# Nanobody swaps against small nuclear ribonucleoprotein G

Target, small nuclear ribonucleoprotein G: MSKAHPPELKKFMDKKLSMKLNGGRHVQGILRGFDPFMNLVIDECVEMATSGQQNNIGMVVIRGSSIIMLEALQRV

Starting nanobody: EVQLVESGGGLVQPGGSLRLSCAASGFSIFDNYVIGWVRRAPGKGEELVARLLPLFGATSYADSVKGRFTISADISKNTAYLQMNSLRVEDTAVYYCARRLVVIDGVPPNNWYWGQGTLVTVSS

Predicted complex (target, then binder):
Amino acid sequence: MSKAHPPELKKFMDKKLSMKLNGGRHVQGILRGFDPFMNLVIDECVEMATSGQQNNIGMVVIRGSSIIMLEALQRV
Amino acid sequence: EVQLVESGGGLVQPGGSLRLSCAASGFSIFDNYVIGWVRRAPGKGEELVARLLPLFGATSYADSVKGRFTISADISKNTAYLQMNSLRVEDTAVYYCARRLVVIDGVPPNNWYWGQGTLVTVSS
């Protein structure tokens, strides 16, 4: 099962998230959807390169198993 | 063979509404695809105005149309729709339905498949 339950993900809908992924990757984007297996649809997804360069990825799916850490960037 | 066939374009007055349809064949819109509506006005570039990932029900809109346009899909008809409300003269364009594979944990390929387009004219 994922690290977060679907009801908890519901609170993050339409919020900008910061996610640390396997392999030291770091992405940010807006949560637009999820499934029971914690696959996330991330809109306006930007990957934060280790060089500090930001790469715009667009709308993508992030597998729950790839997520090490997830936090909301918006305080509400 | 993969096809996207747009329909529903036409002449409408400012403030009016139109619903565009995108009938898909050769693939299921419920599979791992992003479906988009792209518009092209004379002398201007392309603008991706709406995106839908039908499998998740996830949507996204360009700021220029947010609150006025709604993208949706009907799986039983394998058809996507763009409901356009409060139309403005600047919405005049050829509207194309487009699709690409969903990208998982990666950078999206620049390989959108486009339909033939349907003309929307907003004029008094």

The site lay mostly on the target's strands. The binder's CDR2 covered target Phe34 and Val41, while CDR3 paired with the backbone of target Val61 and reached target Arg25 and Arg63.

All structures and effects here were computed by structure prediction, not measured. Numbering is sequential along each chain, not an antibody scheme, and residues are the binder's unless marked as the target's. Each mutant was built on and compared with the reference, the best design so far.

## Leu55 to Arg, Ala58 to Tyr, Val103 to Asp

These swaps made predicted binding stronger and were kept. Asp103 formed a salt bridge with target Arg63, Tyr58 traded target Val41 for Met59, and Arg55 grazed the surface. The pose shifted, passing the backbone bond with target Val61 from position 103 to Val102, so no single swap can be credited.

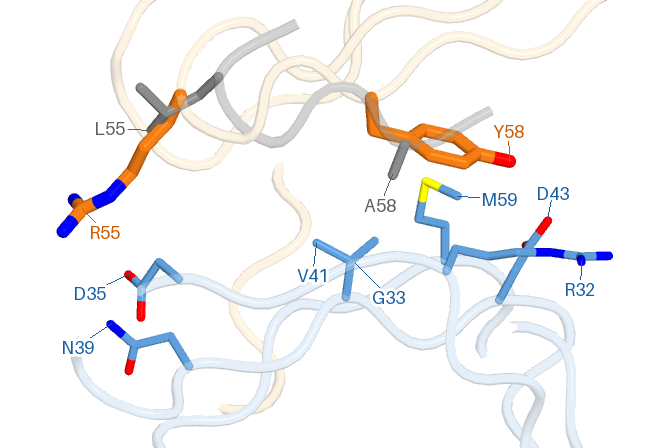
Ala58 to Tyr and Leu55 to Arg near target Arg32, Asp35 and Met59, with old side chains gray, new ones orange and target residues blue. Throughout, dashed lines are the polar contacts of just the one model drawn; some don't hold up in repeat predictions, and the text doesn't count them.

## Tyr58 to Trp, Val102 to Leu

The modelled interaction suffered. Leu102 kept valine's contacts, but Trp58 lost target Arg32 and Pro109 left target Ile57, suggesting that the extra bulk fitted poorly.

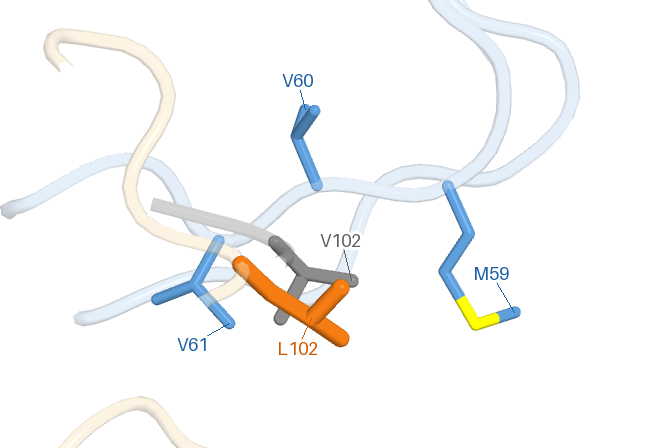
Val102 to Leu beside target Met59, Val60 and Val61.

## Arg55 to Glu, Tyr58 to Lys, Asp103 to Asn, Asp105 to Ser

Versus the reference, this mutant was predicted to bind far more weakly, and it had no reliable pose. The aspartates had paired with target Arg25 and Arg63, so losing their charge may have contributed.

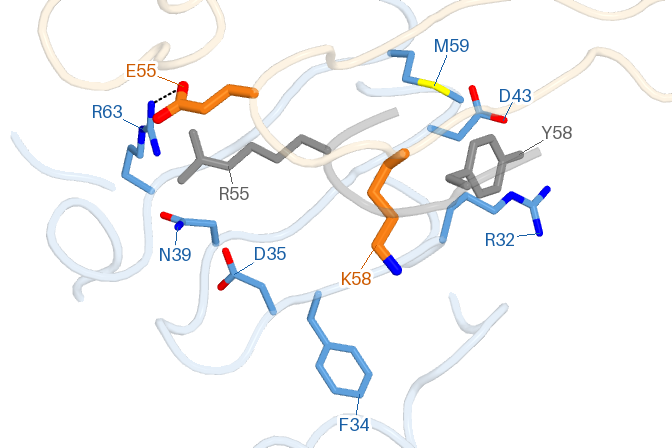
Tyr58 to Lys and Arg55 to Glu near target Arg32 and Asp35.

## Arg51 to Lys, Tyr58 to Glu, Ile104 to Asn

With these swaps, the predicted hold loosened sharply, leaving the pose uncertain. Arg51 had bridged to target Asp43, and Ile104 had rested against target Val60 and Ile62, a nonpolar surface unlikely to suit asparagine.

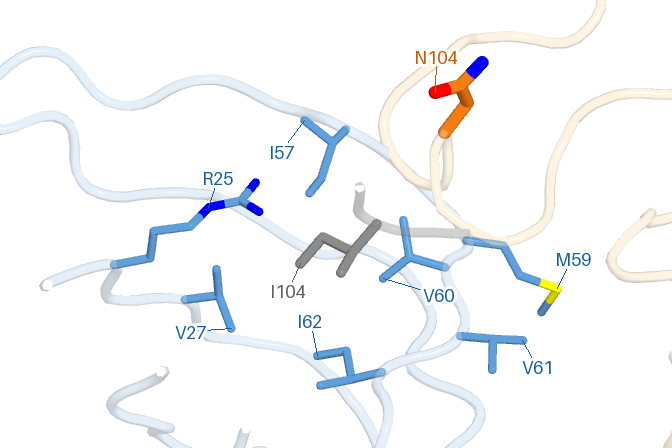
Ile104 to Asn, overlaid on the reference pose, near target Val60 and Ile62.

## Val34 to Leu, Gly106 to Ala

I'd call this pair a predicted winner, and it entered the reference. Leu34 touched target Met59 as valine had, and Ala106 made no lasting contact, so the contacts leave the gain unexplained.

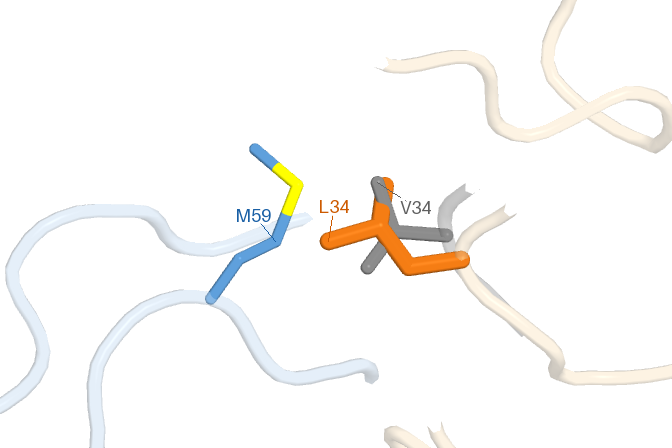
Val34 to Leu beside target Met59.

## Leu53 to Trp, Val102 to Tyr, Asp103 to Phe, Pro109 to Trp

These swaps made computed binding far weaker, with no dependable pose. Four large rings may have crowded the interface, and the charge facing target Arg63 from position 103 was gone.

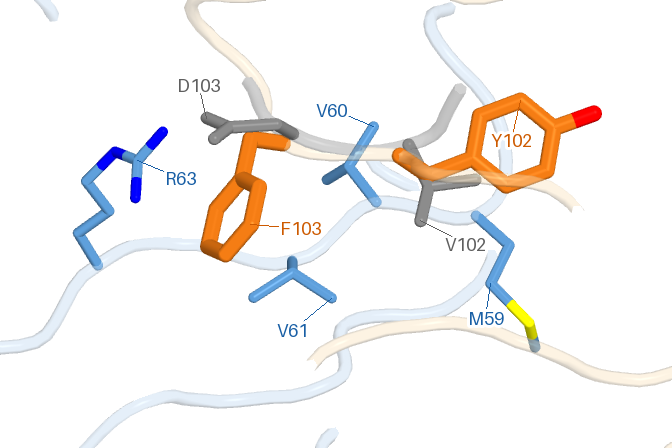
Val102 to Tyr and Asp103 to Phe near target Val61 and Arg63.

## Leu53 to Glu, Tyr58 to Leu

The predicted interaction suffered badly. Glu53 lost target Val41, Leu58 exchanged target Met59 for Val41, and Phe56 slipped off target Asn39 and Val61. A carboxylate on this nonpolar patch was plausibly costly.

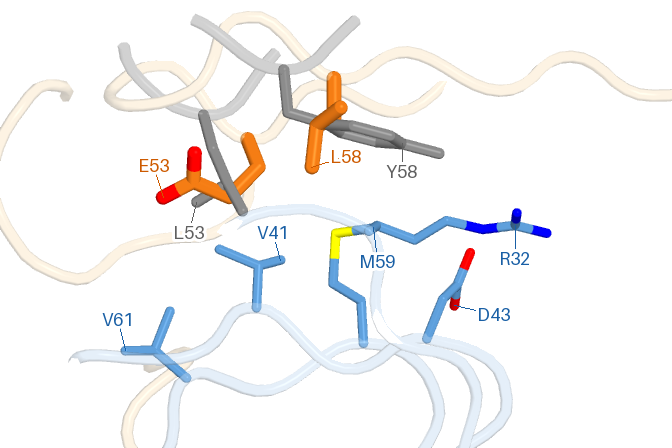
Tyr58 to Leu and Leu53 to Glu near target Val41 and Met59.

## Arg51 to Phe, Phe56 to His, Tyr58 to Ile, Asp105 to Gln

Against the reference, this was a far weaker binder in the prediction and could not be placed reliably. It gave up charges that had met target Asp43, Arg25 and Arg63, and made a well-packed ring more polar.

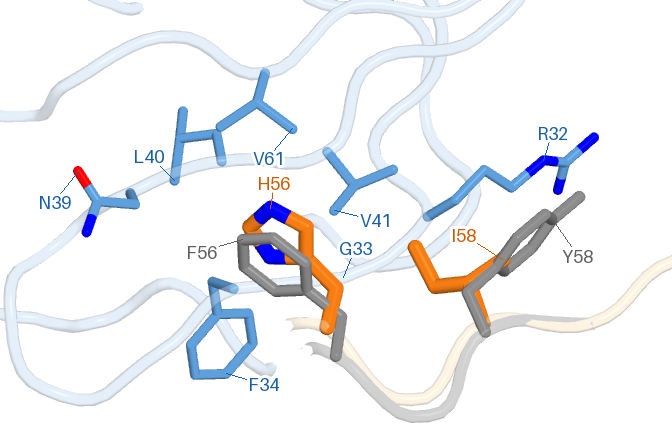
Phe56 to His and Tyr58 to Ile, overlaid on the reference pose, near target Arg32 and Phe34.

## Phe56 to Tyr, Tyr58 to Gln, Asp103 to Trp, Ile104 to Val

With these swaps, the modelled hold loosened. Tyr56 hydrogen-bonded to target Asp35 and Gln58 to the backbone of target Arg32, while Val104 kept most contacts. The salt bridges from positions 103 and 51 disappeared, which may have outweighed the new bonds.

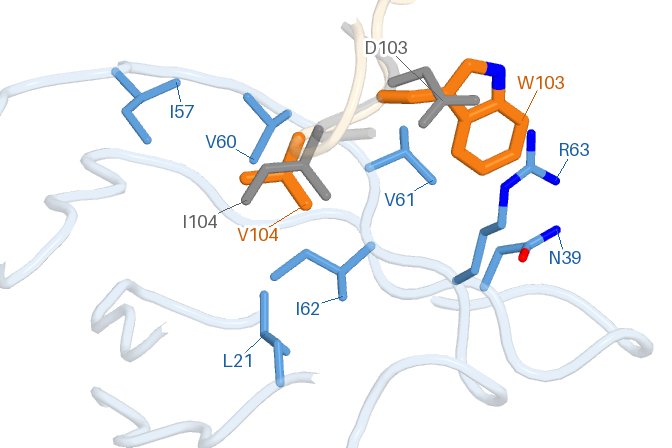
Ile104 to Val and Asp103 to Trp near target Ile62 and Arg63.

## Ser28 to Thr, Phe30 to Gly, Leu52 to Ile, Arg100 to Val

I'd call this set a predicted loser. Only Arg100 had made steady contact, donating hydrogen bonds to the backbone of target Ile57 and Met59, which valine's side chain cannot do. The other swaps may have affected loop shape.

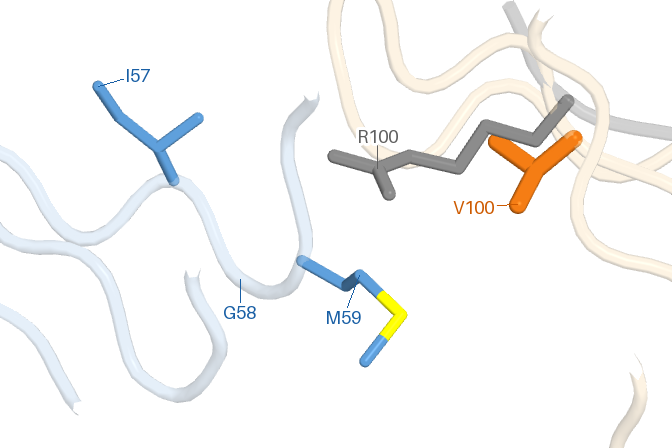
Arg100 to Val beside target Ile57 and Met59.

## Ile104 to Phe, Val107 to Pro, Pro108 to Gly, Pro109 to Phe

These swaps strengthened predicted binding and were carried forward. Phe104 kept target Val60 and Ile62 and reached target Leu21, Val27 and Ile57, while Phe109 covered target Val60 as well as Ile57. Positions 107 and 108 made no steady contact. Broader hydrophobic packing may have offset the loss of Asp105's salt bridge to target Arg63.

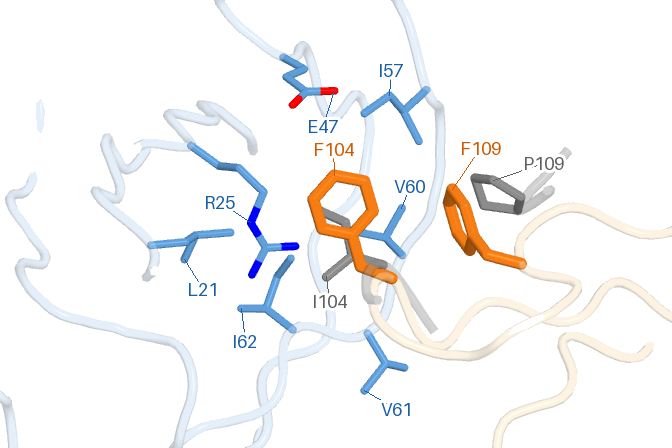
Ile104 to Phe and Pro109 to Phe near target Leu21, Ile57 and Val60.

## Leu101 to His, Phe104 to Leu, Ala106 to Pro

The computed interaction suffered greatly. Leu104 touched target Arg25 but kept only Val60 of the target's hydrophobic patch, and both CDR3 aspartates stopped packing against target Arg63. His101 and Pro106 lacked stable contacts but could have distorted the loop.

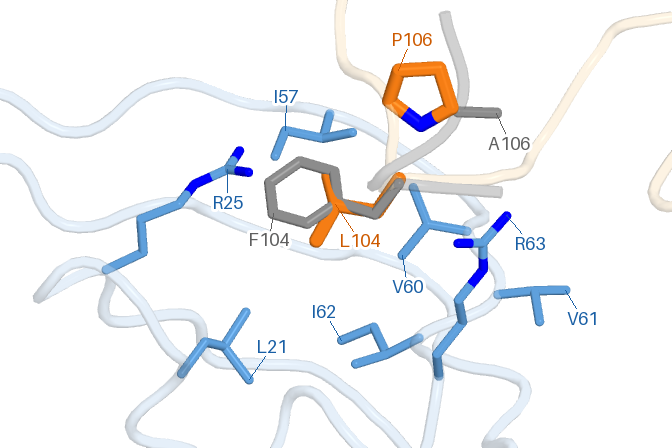
Phe104 to Leu and Ala106 to Pro near target Val60 and Arg63.

## Arg55 to Leu, Phe104 to Val, Phe109 to Gly

Versus the reference, this mutant was expected to be much the weaker binder. Val104 fell short of target Leu21, Val27 and Ile57, and Gly109 lost contact, suggesting too little cover for the patch. Position 55 stayed uninvolved.

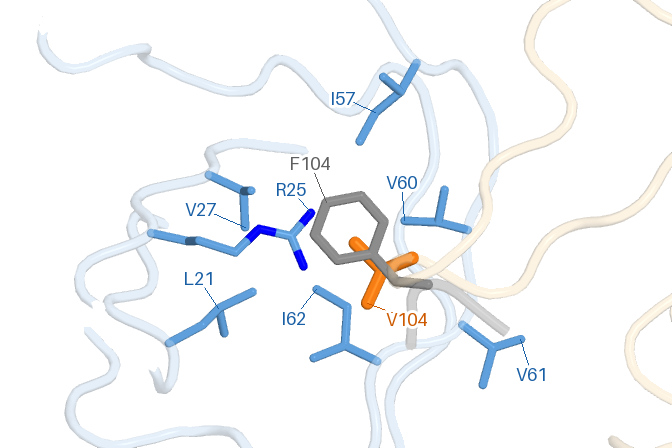
Phe104 to Val near target Leu21, Val27 and Ile57.

## Phe56 to Asn, Phe104 to Val, Phe109 to Tyr

With these swaps, the predicted hold loosened greatly. Asn56 only brushed the surface phenylalanine had covered, Val104 again reached less far, and Tyr109 lost target Ile57. Packing thinned in both loops.

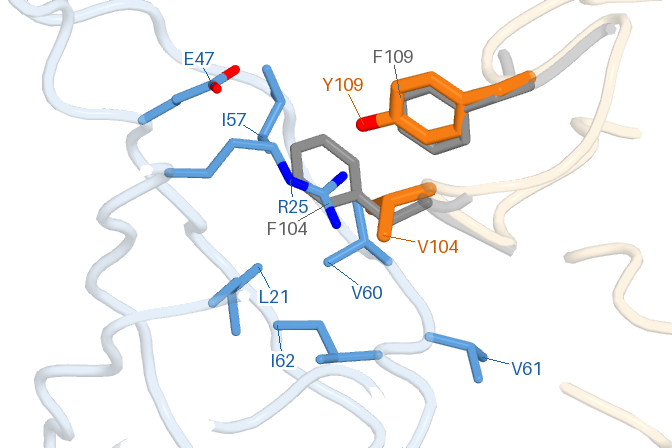
Phe104 to Val and Phe109 to Tyr near target Ile57 and Val60.

## Phe104 to Ile, Phe109 to Pro

I'd call this double reversion a loser for predicted binding. Ile104 packed against just target Val60 and Ile62, and Pro109 against target Ile57, supporting the value of the two rings taken together.

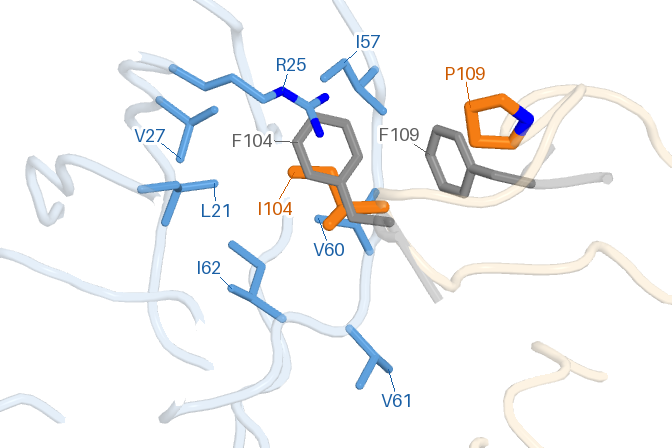
Phe104 to Ile and Phe109 to Pro near target Ile57, Val60 and Ile62.

## Arg100 to Val, Phe104 to Ile

This pair made modelled binding weaker. Val100 again forfeited the bonds to the target's backbone, and Ile104 packed only against target Arg25 and Ile62. Either loss could have mattered.

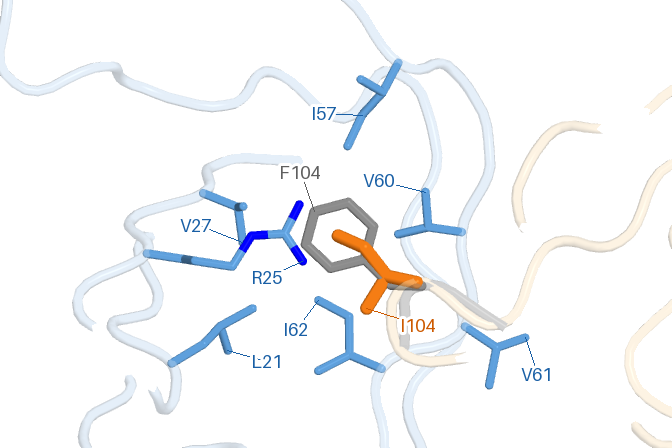
Phe104 to Ile near target Arg25 and Ile62.

## Phe56 to Val, Arg100 to Trp

The predicted interaction suffered heavily. Val56 kept target Phe34 and Val41 but lost target Asp35, Asn39 and Val61, and Trp100 found no steady partner. A new salt bridge from Arg55 to target Asp35 apparently could not compensate.

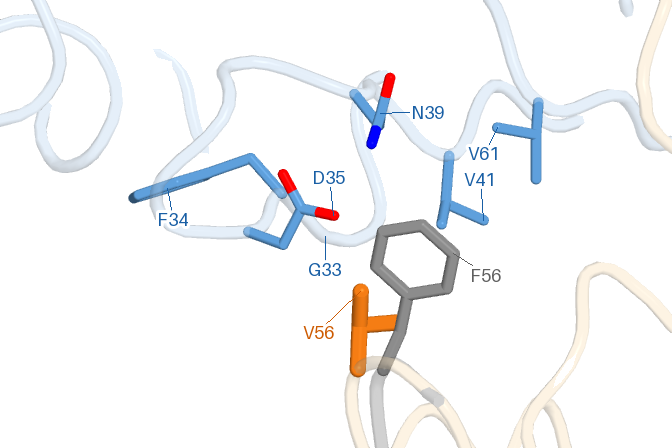
Phe56 to Val near target Phe34 and Val41.

## Asn32 to Ser, Phe104 to Ile

This mutant was predicted to bind about as well as the reference, which stayed in place. Ser32 still touched target Val61, while Ile104 packed only against target Ile62 and Phe109 lost target Ile57. New contacts from Arg55 to target Asp35 and Val102 to target Met59 may have compensated. Phe104 was therefore not indispensable.

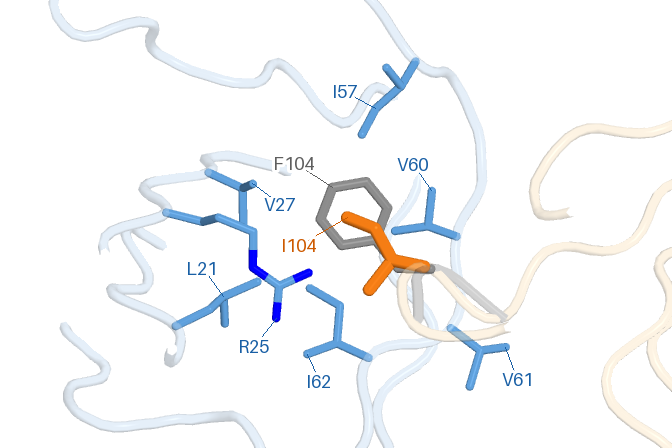
Phe104 to Ile near target Leu21, Val60 and Ile62.

## The resulting design

The best design, predicted to bind far better than the start: EVQLVESGGGLVQPGGSLRLSCAASGFSIFDNYLIGWVRRAPGKGEELVARLLPRFGYTSYADSVKGRFTISADISKNTAYLQMNSLRVEDTAVYYCARRLVDFDAPGFNNWYWGQGTLVTVSS

It carried Leu34, Arg55, Tyr58, Asp103, Phe104, Ala106, Pro107, Gly108 and Phe109, and its interface was modelled with confidence.

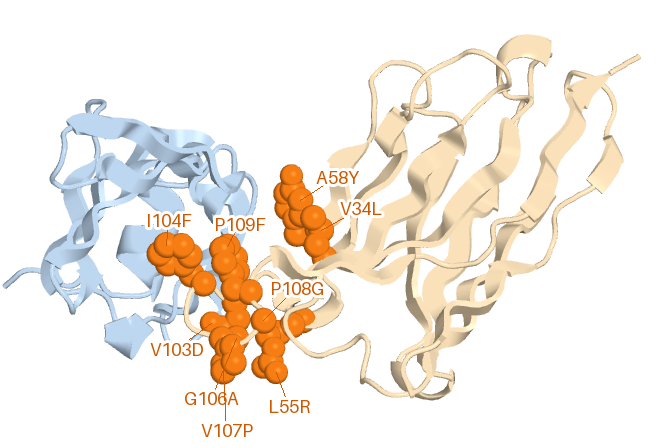
The final complex, with the target pale blue, the binder pale orange and changed side chains as orange spheres.

## What this target wants

The predictions favor a CDR3 that pairs with the backbone of target Val61 through positions 102 and 104 and covers the neighboring hydrophobic patch. Phenylalanines at 104 and 109 served well, although Ile104 kept pace alongside Ser32. Around that core, they favor aspartates at 103 and 105 facing target Arg63 and Arg25, and Arg100 bonding to the target's backbone.

In CDR2, they favor Phe56 over target Phe34 and Val41, nonpolar Leu53, Tyr58 against target Arg32 and Met59, and Arg51 opposite target Asp43.

They argue against removing those charges, shrinking Phe56, putting polar side chains at 53 or 104, or adding several bulky rings at once. Every mutant combined swaps, so each single-position preference remains an inference.